# Edits to an antibody Fv modelled against a PemK-like protein

Target, a PemK-like family protein from Lactobacillaceae: MFQTFKRGDIVLMNFNPSKGHEQKGYRPALVWTNQEAQTVSGFAVVIPITSHDKNYPLHVRIDNKTDNIRGVIMVDQLISIDLMARHLKLVGNCGKHILDEVDSIVADMTD

Starting antibody Fv: VH: QVQLQESGPGLVKPSQTLSLTCSFSGFSFDDEDDIMGWIRQPSGKGLEWLAYIFQEFGSVYNPSLKSRLTISKDTSKNQVSLKITSVTAADTAVYFCARIENMAFAYWGQGTLVTVSS VL: DIQMTQSTSSLSASVGDRVTITCRASQRINGDLAWYQQKPGKAVKLLIYYASTLQSGVPSRFSGSGSGTDYTLTISSLQQEDFATYFCQQELVTPWTFGQGTKLEIK

Backbone model:
């Protein structure tokens, strides 16, 4: 049995190894997929967070009043990860407002 | 040559604010994902994690103490600080700062004793 | 919160002995566990992280193992300098929590 996470949870994980402009290092990420999908597949889709806010339309700024974690969620860099193979540390949740913005951007990317 | 040194008031009266500073050298705190933290140990008891702070991603606090804790940093001085408000005798402890690597407390200071007594 | 239990508060052993110290988590922690050594008057020392990865500079006589809820620290041949208190710590979920400690006394 592997740990599962709620939609909108903020986790820390090691993004190494990475290639090109992929995120690297230990950094926070948003858990985007729900617990049922995680349980069925053994995978979660996570979205890395960066401190470098370039005001890109596919990025969502975290309101630091929610969980004291700061940065921007890079929706264009979402990634599927193996929950059995990765060490994820739960540190908070982004809340419904941020999660709704992320959902809207993902919908725009696939319409 | 990694060094961490805590400094604090030694003695604090109940209801006051406890302020601690960690000065460090032998490593940098300039990458966005660099992390420093605070742990305490009451006399003869176990260790209790208090908080950690990223260089750029903010702070995480022990939920049981969150309303009384503030962790902050001054990167120009290579310092991280902790404040605890409204202290009681239960806050008497040795306070440690540490550098976090691989999400473990990789390097610790020697600690500073803080006694809360009237 | 995840509680970490070290059921043995102290152990006595002789130089050369193989010693094991156990740690149990109140729920599964997927190997997100560290071991620390604390000696009076000295900075706490990280020994093991991720349950079994040896920290740089730590002697190879130290090893960690376990999975799920049950973890162990092993010292394969006890040395005089290994007299200390040993703590486990889970690093999966905040608040990060420590075991109560196991004091290792050398005869």
């Amino acid at each position: 049995m592997f740990q599962t996470f709620k939609r909108g949870d903020i986790v820390l994980m090691n993004f190494n190894p990475s290639k090109g402009h992929e995120q690297k290092g230990y950094r926070p990420a948003l858990v985007w997929t729900n617990q049922e999908a995680q349980t069925v597949s053994g995978f979660a889709v996570v979205i890395p967070i960066t401190s470098h806010d370039k005001n890109y339309p596919l990025h969502v700024r975290i309101d630091n009043k929610t969980d004291n974690i700061r940065g921007v969620i890079m929706v264009d860099q979402l990634i599927s990860i193996d929950l059995m193979a990765r060490h994820l540390k739960l540190v908070g949740n982004c809340g419904k407002h941020i999660l709704d913005e992320v959902d809207s951007i993902v919908a725009d990317m696939t319409d | 040559q990694v060094q961490l040194q805590e400094s604090g008031p030694g003695l604090v009266k109940p209801s006051q604010t406890l302020s601690l500073t960690c000065s460090f050298s032998g490593f940098s705190f300039d990458d966005e994902d660099d992390i420093m933290g605070w742990i305490r140990q009451p006399s003869g008891k176990g260790l209790e994690w208090l908080a950690y702070i990223f260089q750029e991603f903010g702070s995480v606090y022990n939920p049981s103490l969150k309303s009384r804790l503030t962790i902050s940093k001054d990167t120009s001085k290579n310092q991280v600080s902790l404040k605890i408000t409204s202290v009681t005798a239960a806050d008497t402890a040795v306070y440690f700062c540490a550098r976090i690597e691989n999400m473990a407390f990789a390097y610790w200071g020697q600690g500073t004793l803080v006694t809360v007594s009237s | 919160d995840i509680q970490m239990t070290q059921s043995t508060s102290s152990l006595s052993a002789s130089v050369g002995d193989r010693v094991t110290i156990t740690c149990r988590a109140s729920q599964r922690i997927n190997g997100d566990l560290a071991w620390y050594q604390q000696k009076p008057g000295k900075a706490v020392k990280l020994l093991i992280y991720y349950a079994s990865t040896l920290q740089s500079g730590v002697p190879s006589r130290f090893s960690g193992s376990g999975s799920g809820t049950d973890y162990t620290l092993t010292i394969s041949s006890l040395q005089q300098e290994d007299f200390a208190t040993y703590f486990c710590q889970q690093e999966l979920v905040t608040p990060w929590t420590f075991g109560q400690g196991t004091k290792l006394e050398i005869k």

The site spanned target strands carrying L12, R27, P28 and K89 to V91, and loops around Y26, S51, I69 and H87. In the starting design, heavy F54, F57 and M103 packed against this surface, while heavy E32 and light D32 formed salt bridges with target R27 and K89, respectively.

Binder residues are labelled heavy or light, and numbering is sequential along each chain. All structures and binding outcomes here were predicted by computation, and none was measured.

## Light Y50F

The sequence containing light Y50F was predicted to bind more tightly than the start and became the current lead. In CDR-L2, tyrosine had hydrogen-bonded to target Y26 and rested against H87. Phenylalanine, lacking the hydroxyl, packed against target Y26 instead. Heavy D33 also moved from target Y26 to a salt bridge with R27, so the benefit may have been partly indirect.

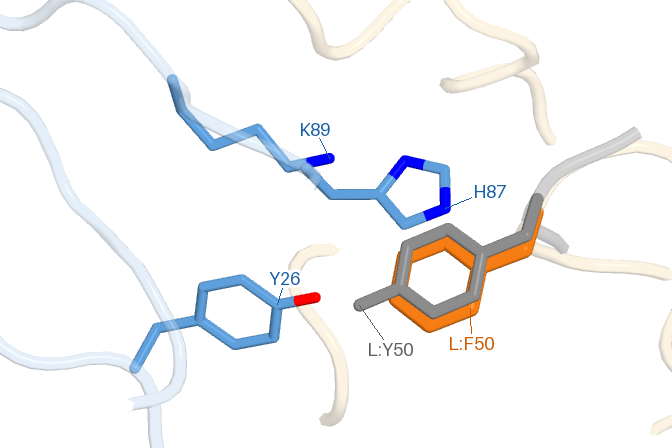
Light Y50F with target Y26, H87 and K89, showing the old side chain in gray, the new one in orange and target residues in blue. Only one of the repeated predictions is pictured each time, with dashes for its possible hydrogen bonds; the text goes by what most predictions agree on, which may be fewer bonds.

## Heavy F57Y

Heavy F57Y was annotated as affinity-enhancing in the prediction and was carried forward. This CDR-H2 ring still lay against target P28, T50 and S51 and kept its backbone hydrogen bond to R70, but traded contact with I49 for R27. Tyrosine may suit this partly polar patch better, although its hydroxyl showed no hydrogen bond to the target.

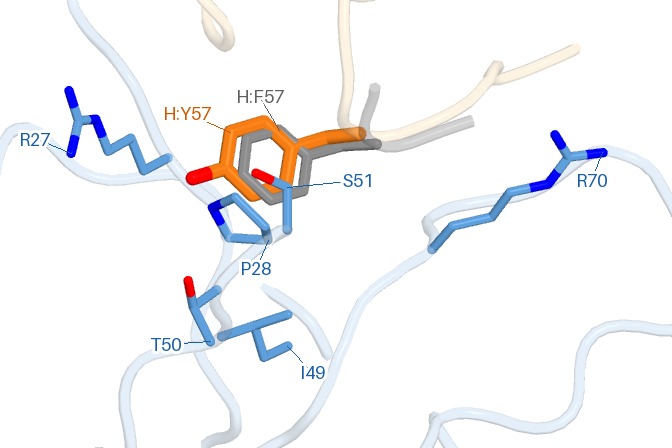
Heavy F57Y with target R27, P28, I49, T50, S51 and R70.

## Heavy D33L

For binding to the target, heavy D33L was predicted to be neutral, and the current lead stayed. Leucine preserved this CDR-H1 position's packing against target G25 and R27 but gave up the salt bridge to R27. That charge pair seemed dispensable, perhaps because heavy E32 also paired with the arginine.

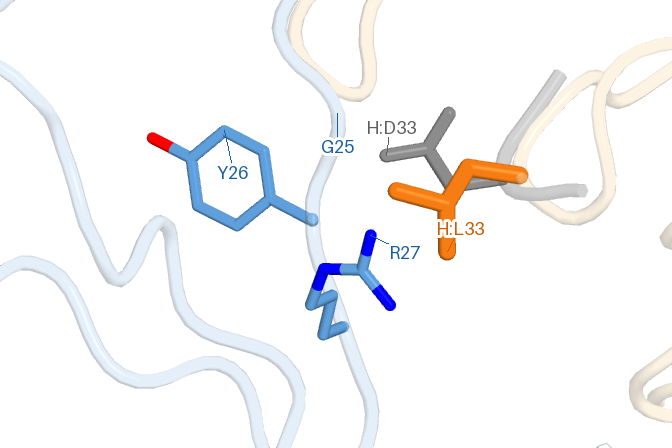
Heavy D33L with target G25, Y26 and R27.

## Heavy I35L and light V93M

Checked in silico, heavy I35L with light V93M looked like an upgrade, and both edits joined the current lead. Heavy position 35 in CDR-H1 had no stable target contact before or after. In CDR-L3, methionine lay against target L90 as valine had, while neighbouring light T94 gained packing with target V91 and lost a hydrogen bond to the L90 backbone. The loop may have settled better on this hydrophobic strand, but neither edit was tested alone.

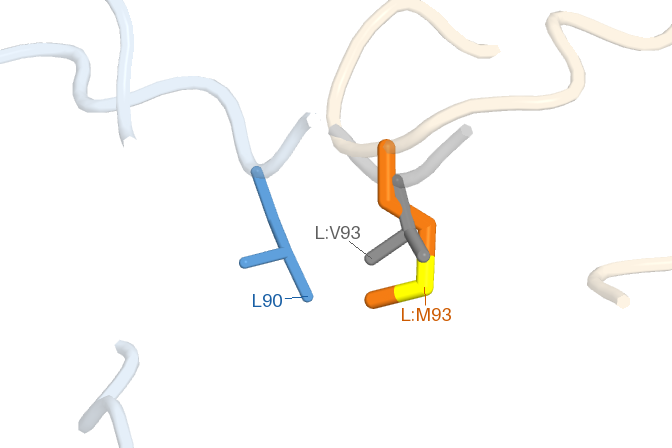
Light V93M with target L90.

## Heavy Y52D and heavy F54S

The modelled complex with heavy Y52D and F54S was far less tight than the current lead's, and the pair was dropped. In CDR-H2, heavy F54 had covered target L12 and I69, while heavy Y52 had grazed target L12 and V91. Neither small, polar replacement held a contact. Uncovering this hydrophobic patch was the likely cost, though each edit's share remained unknown.

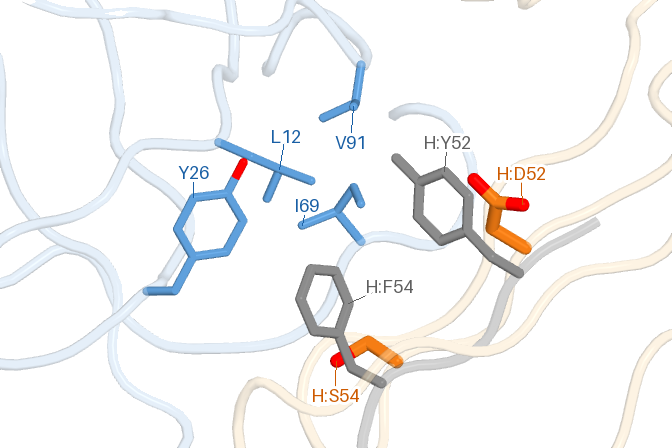
Heavy Y52D and F54S with target L12, Y26, I69 and V91.

## Light D32L

The sequence containing light D32L was predicted to bind much more loosely and was set aside. The CDR-L1 aspartate had made a hydrogen bond to target H87 and a salt bridge to K89. Leucine could supply neither and merely leaned on target H87, which suggested that this spot needed polar, charged partnering.

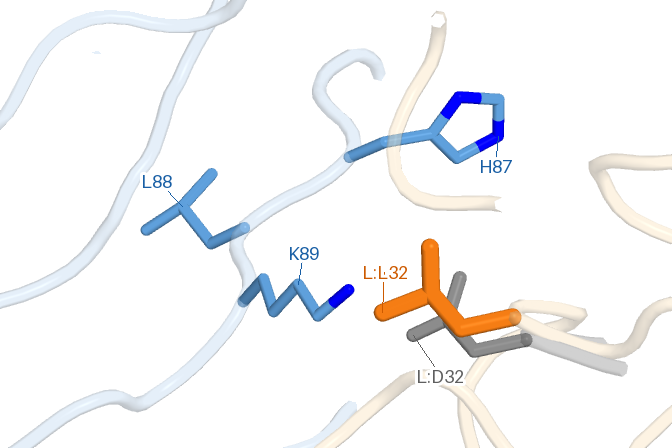
Light D32L with target H87, L88 and K89.

## Heavy S59T and light F50V

The computed annotation for heavy S59T with light F50V was affinity-neutral, so neither was kept. Threonine in CDR-H2 retained the hydrogen bond to target N68, as might be expected of a link between backbones. Valine only brushed target H87, where light F50 had packed against target Y26 and H87. Either the ring mattered little or other changes, such as a new salt bridge from heavy K66 to target D67, compensated.

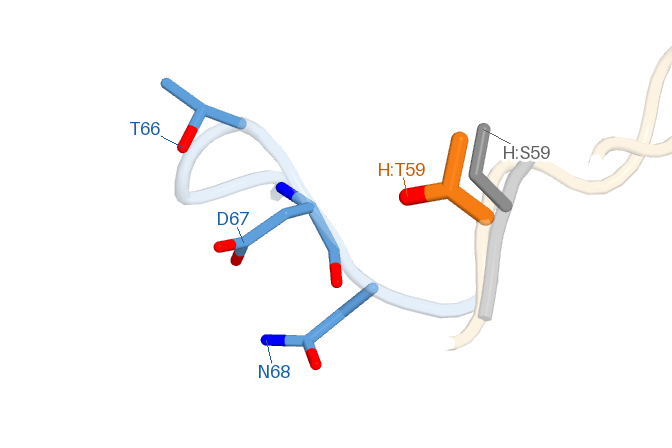
Heavy S59T with target T66, D67 and N68.

## Light D32A

For predicted binding, light D32A was detrimental, and the current lead stood. Alanine lost the bonds to target H87 and K89 and made no lasting contact of its own. Since both a small and a larger nonpolar residue fared worse here, losing the carboxylate was the likely common cause. Leucine's bulk may have added to its heavier penalty.

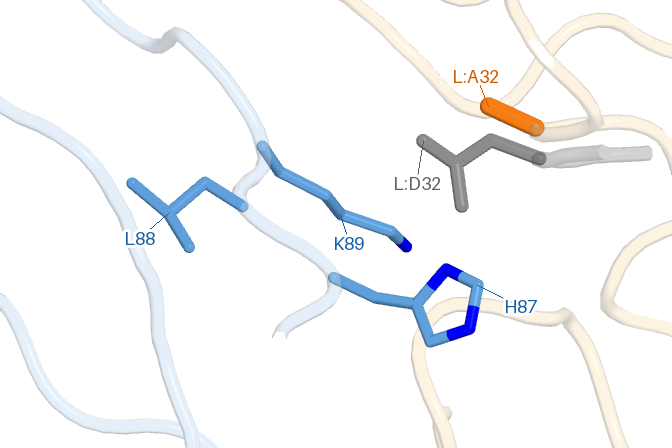
Light D32A with target H87, L88 and K89.

## Heavy G58Y

In silico, heavy G58Y looked like a major downgrade and was not retained. The CDR-H2 glycine had only skimmed target N68 and R70. Tyrosine packed against target P28 and S51 and hydrogen-bonded to the backbones of T50, S51 and R70. However, the antibody shifted on the target, and heavy E32 lost packing with target R27 and hydrogen bonds to S51 and H52. The original arrangement probably had no room for the ring.

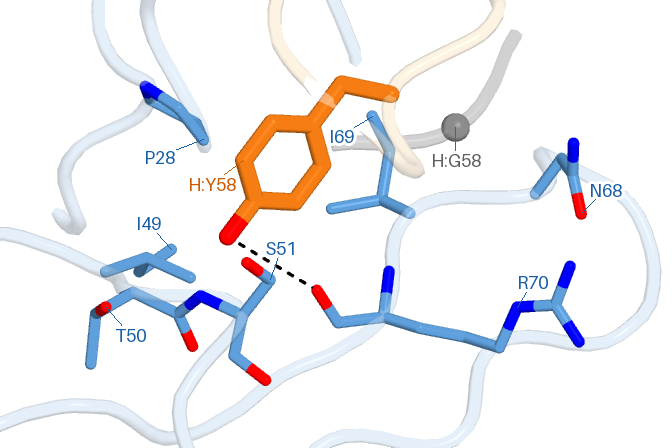
Heavy G58Y with target P28, T50, S51, N68 and R70.

## Light G31N and light F50H

The complex with light G31N and F50H was computed to be about as tight as the current lead's, and neither edit was adopted. Light G31 in CDR-L1 had been in marginal contact with target H87, and light F50 had lain against target Y26 and H87. Neither replacement engaged the target consistently, again suggesting that the phenylalanine's packing was not essential.

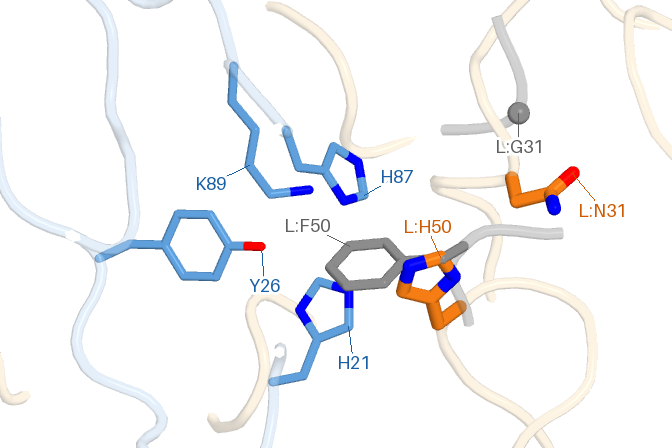
Light G31N and F50H with target H21, Y26, H87 and K89.

## Light F50K

The mutant containing light F50K was predicted to bind with roughly unchanged tightness, so phenylalanine stayed. Lysine gave up the packing against target Y26 and H87 and brought a positive charge near target K89. These contacts did not explain the absence of a penalty. Given such tolerance, the earlier gain from light Y50F may have owed more to removing tyrosine than to adding phenylalanine.

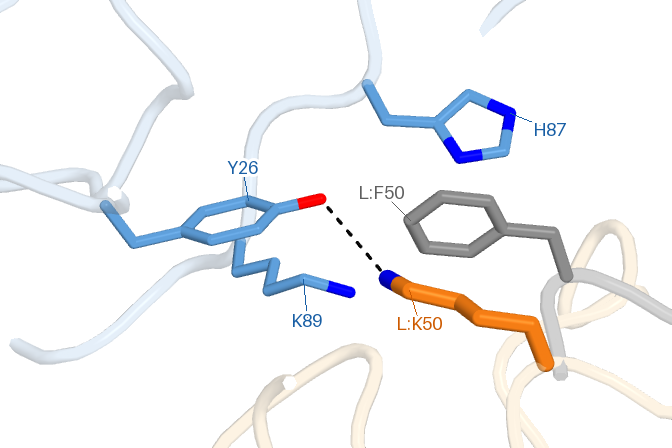
Light F50K with target Y26, H87 and K89.

## Heavy D33Y and light L92F

Heavy D33Y with light L92F was annotated as neutral for predicted affinity and was not carried forward. Heavy Y33 lay against target K24 and G25, abandoning the salt bridge and packing with R27. In CDR-L3, light F92 kept leucine's contact with target Q3 and backbone bond to L90, and also reached target F5. A gain and a loss may have cancelled, or both may have been small.

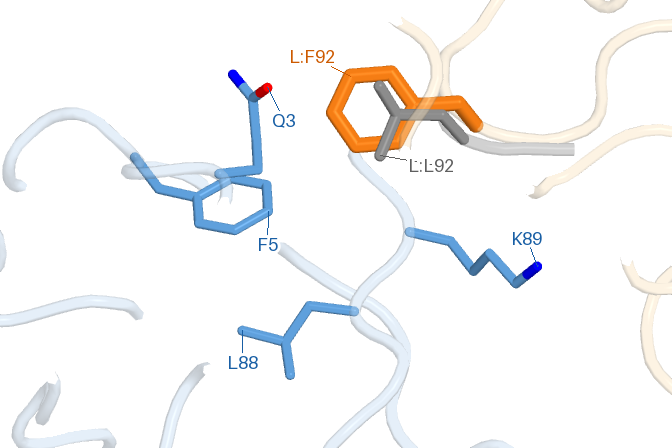
Light L92F with target Q3, F5, L88 and K89.

## Heavy Y52F and light L92F

For modelled binding, heavy Y52F with light L92F was beneficial, and this mutant became the current lead. Heavy F52 remained at the fringe of target L12 and V91, and light F92 again added contact with target F5. Aromatic packing and the removal of a hydroxyl beside a hydrophobic patch were both plausible contributors, but no mutant isolated either edit.

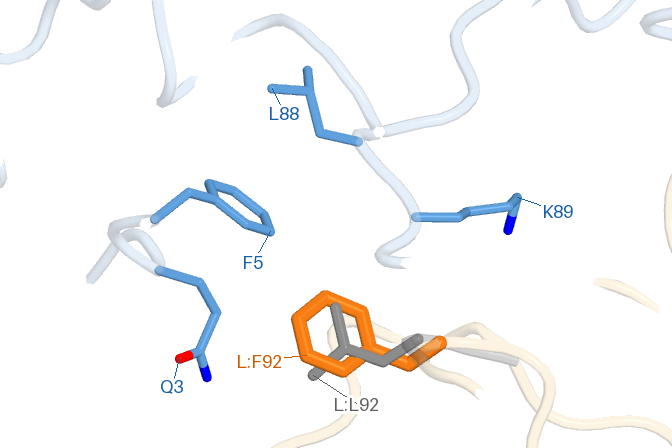
Light L92F alongside target Q3, F5, L88 and K89.

## Heavy N102Y

Checked in silico, heavy N102Y looked like a wash and was left out. The CDR-H3 asparagine had hydrogen-bonded to the backbone of target Q23. Tyrosine instead lay along target E22, Q23 and K24, with a backbone bond to K24. The broader contact may have added little because this loop is so polar.

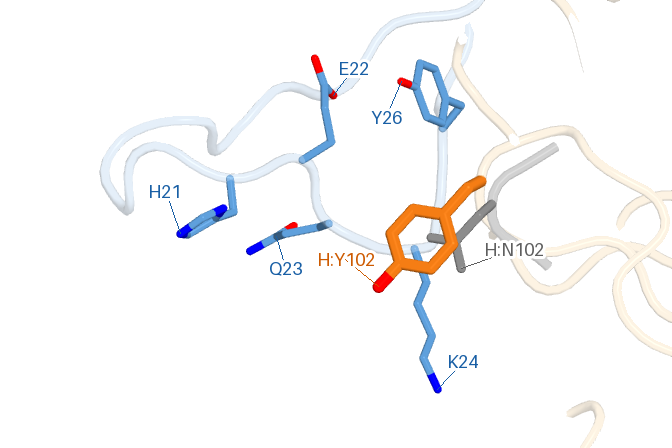
Heavy N102Y with target H21, E22, Q23, K24 and Y26.

## Light N30H and light T94W

The predicted complex with light N30H and T94W was much looser than the current lead's, and both edits were discarded. Light position 30 in CDR-L1 exchanged a glancing contact with target H87 for packing against F2. In CDR-L3, tryptophan still met target V91 but lost threonine's backbone bond to L90, and light F92 came away from target F5. The bulky ring may have displaced the loop, though the histidine could also have contributed.

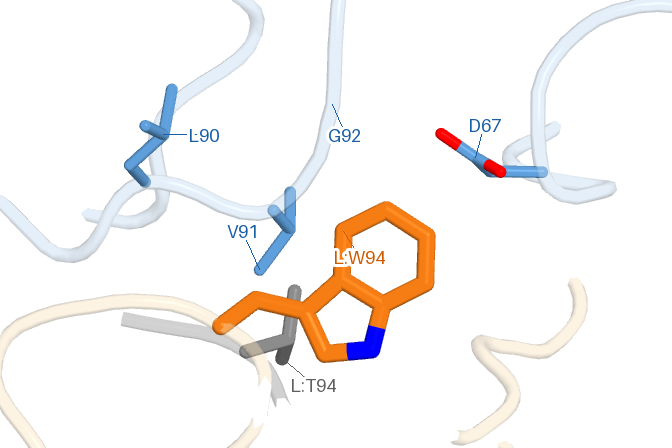
Light T94W with target D67, L90, V91 and G92.

## The resulting design and the target's preferences

The best design combined heavy I35L, Y52F and F57Y with light Y50F, L92F and V93M. It was predicted to bind far better than the start, with a confidently modelled interface.

Its sequence: VH: QVQLQESGPGLVKPSQTLSLTCSFSGFSFDDEDDLMGWIRQPSGKGLEWLAFIFQEYGSVYNPSLKSRLTISKDTSKNQVSLKITSVTAADTAVYFCARIENMAFAYWGQGTLVTVSS VL: DIQMTQSTSSLSASVGDRVTITCRASQRINGDLAWYQQKPGKAVKLLIYFASTLQSGVPSRFSGSGSGTDYTLTISSLQQEDFATYFCQQEFMTPWTFGQGTKLEIK

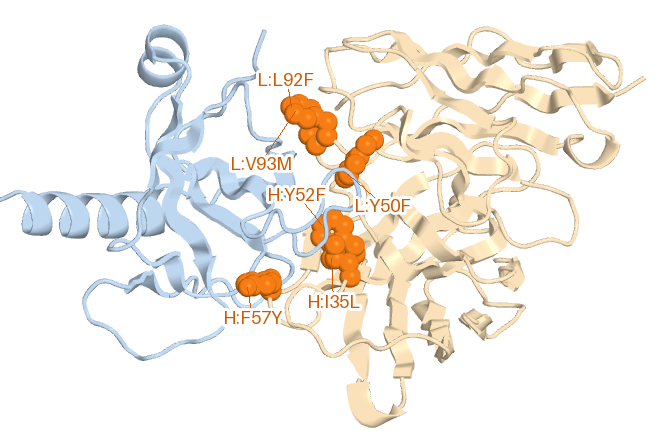
The whole final complex, with the target in pale blue, the binder in pale orange and side chains that differ from the start as orange spheres.

The predictions favored acidic residues facing the target's basic ones, most clearly light D32 at target K89, with the unedited heavy E32 at target R27. They favored aromatic cover from heavy F54 over target L12 and I69, and tyrosine at heavy 57 against target R27, P28, T50 and S51. In CDR-L3, the preferred combination had hydrophobic light F92 and M93 beside target F5 and L90, with light F92 and T94 making backbone bonds to target L90.

Heavy 33, heavy 102 and light 50 tolerated quite different side chains, although phenylalanine outranked tyrosine at light 50. The changes to avoid, according to the predictions, were nonpolar residues at light 32, a large ring at heavy 58, small polar residues at heavy 52 and 54 together, and light T94W paired with N30H.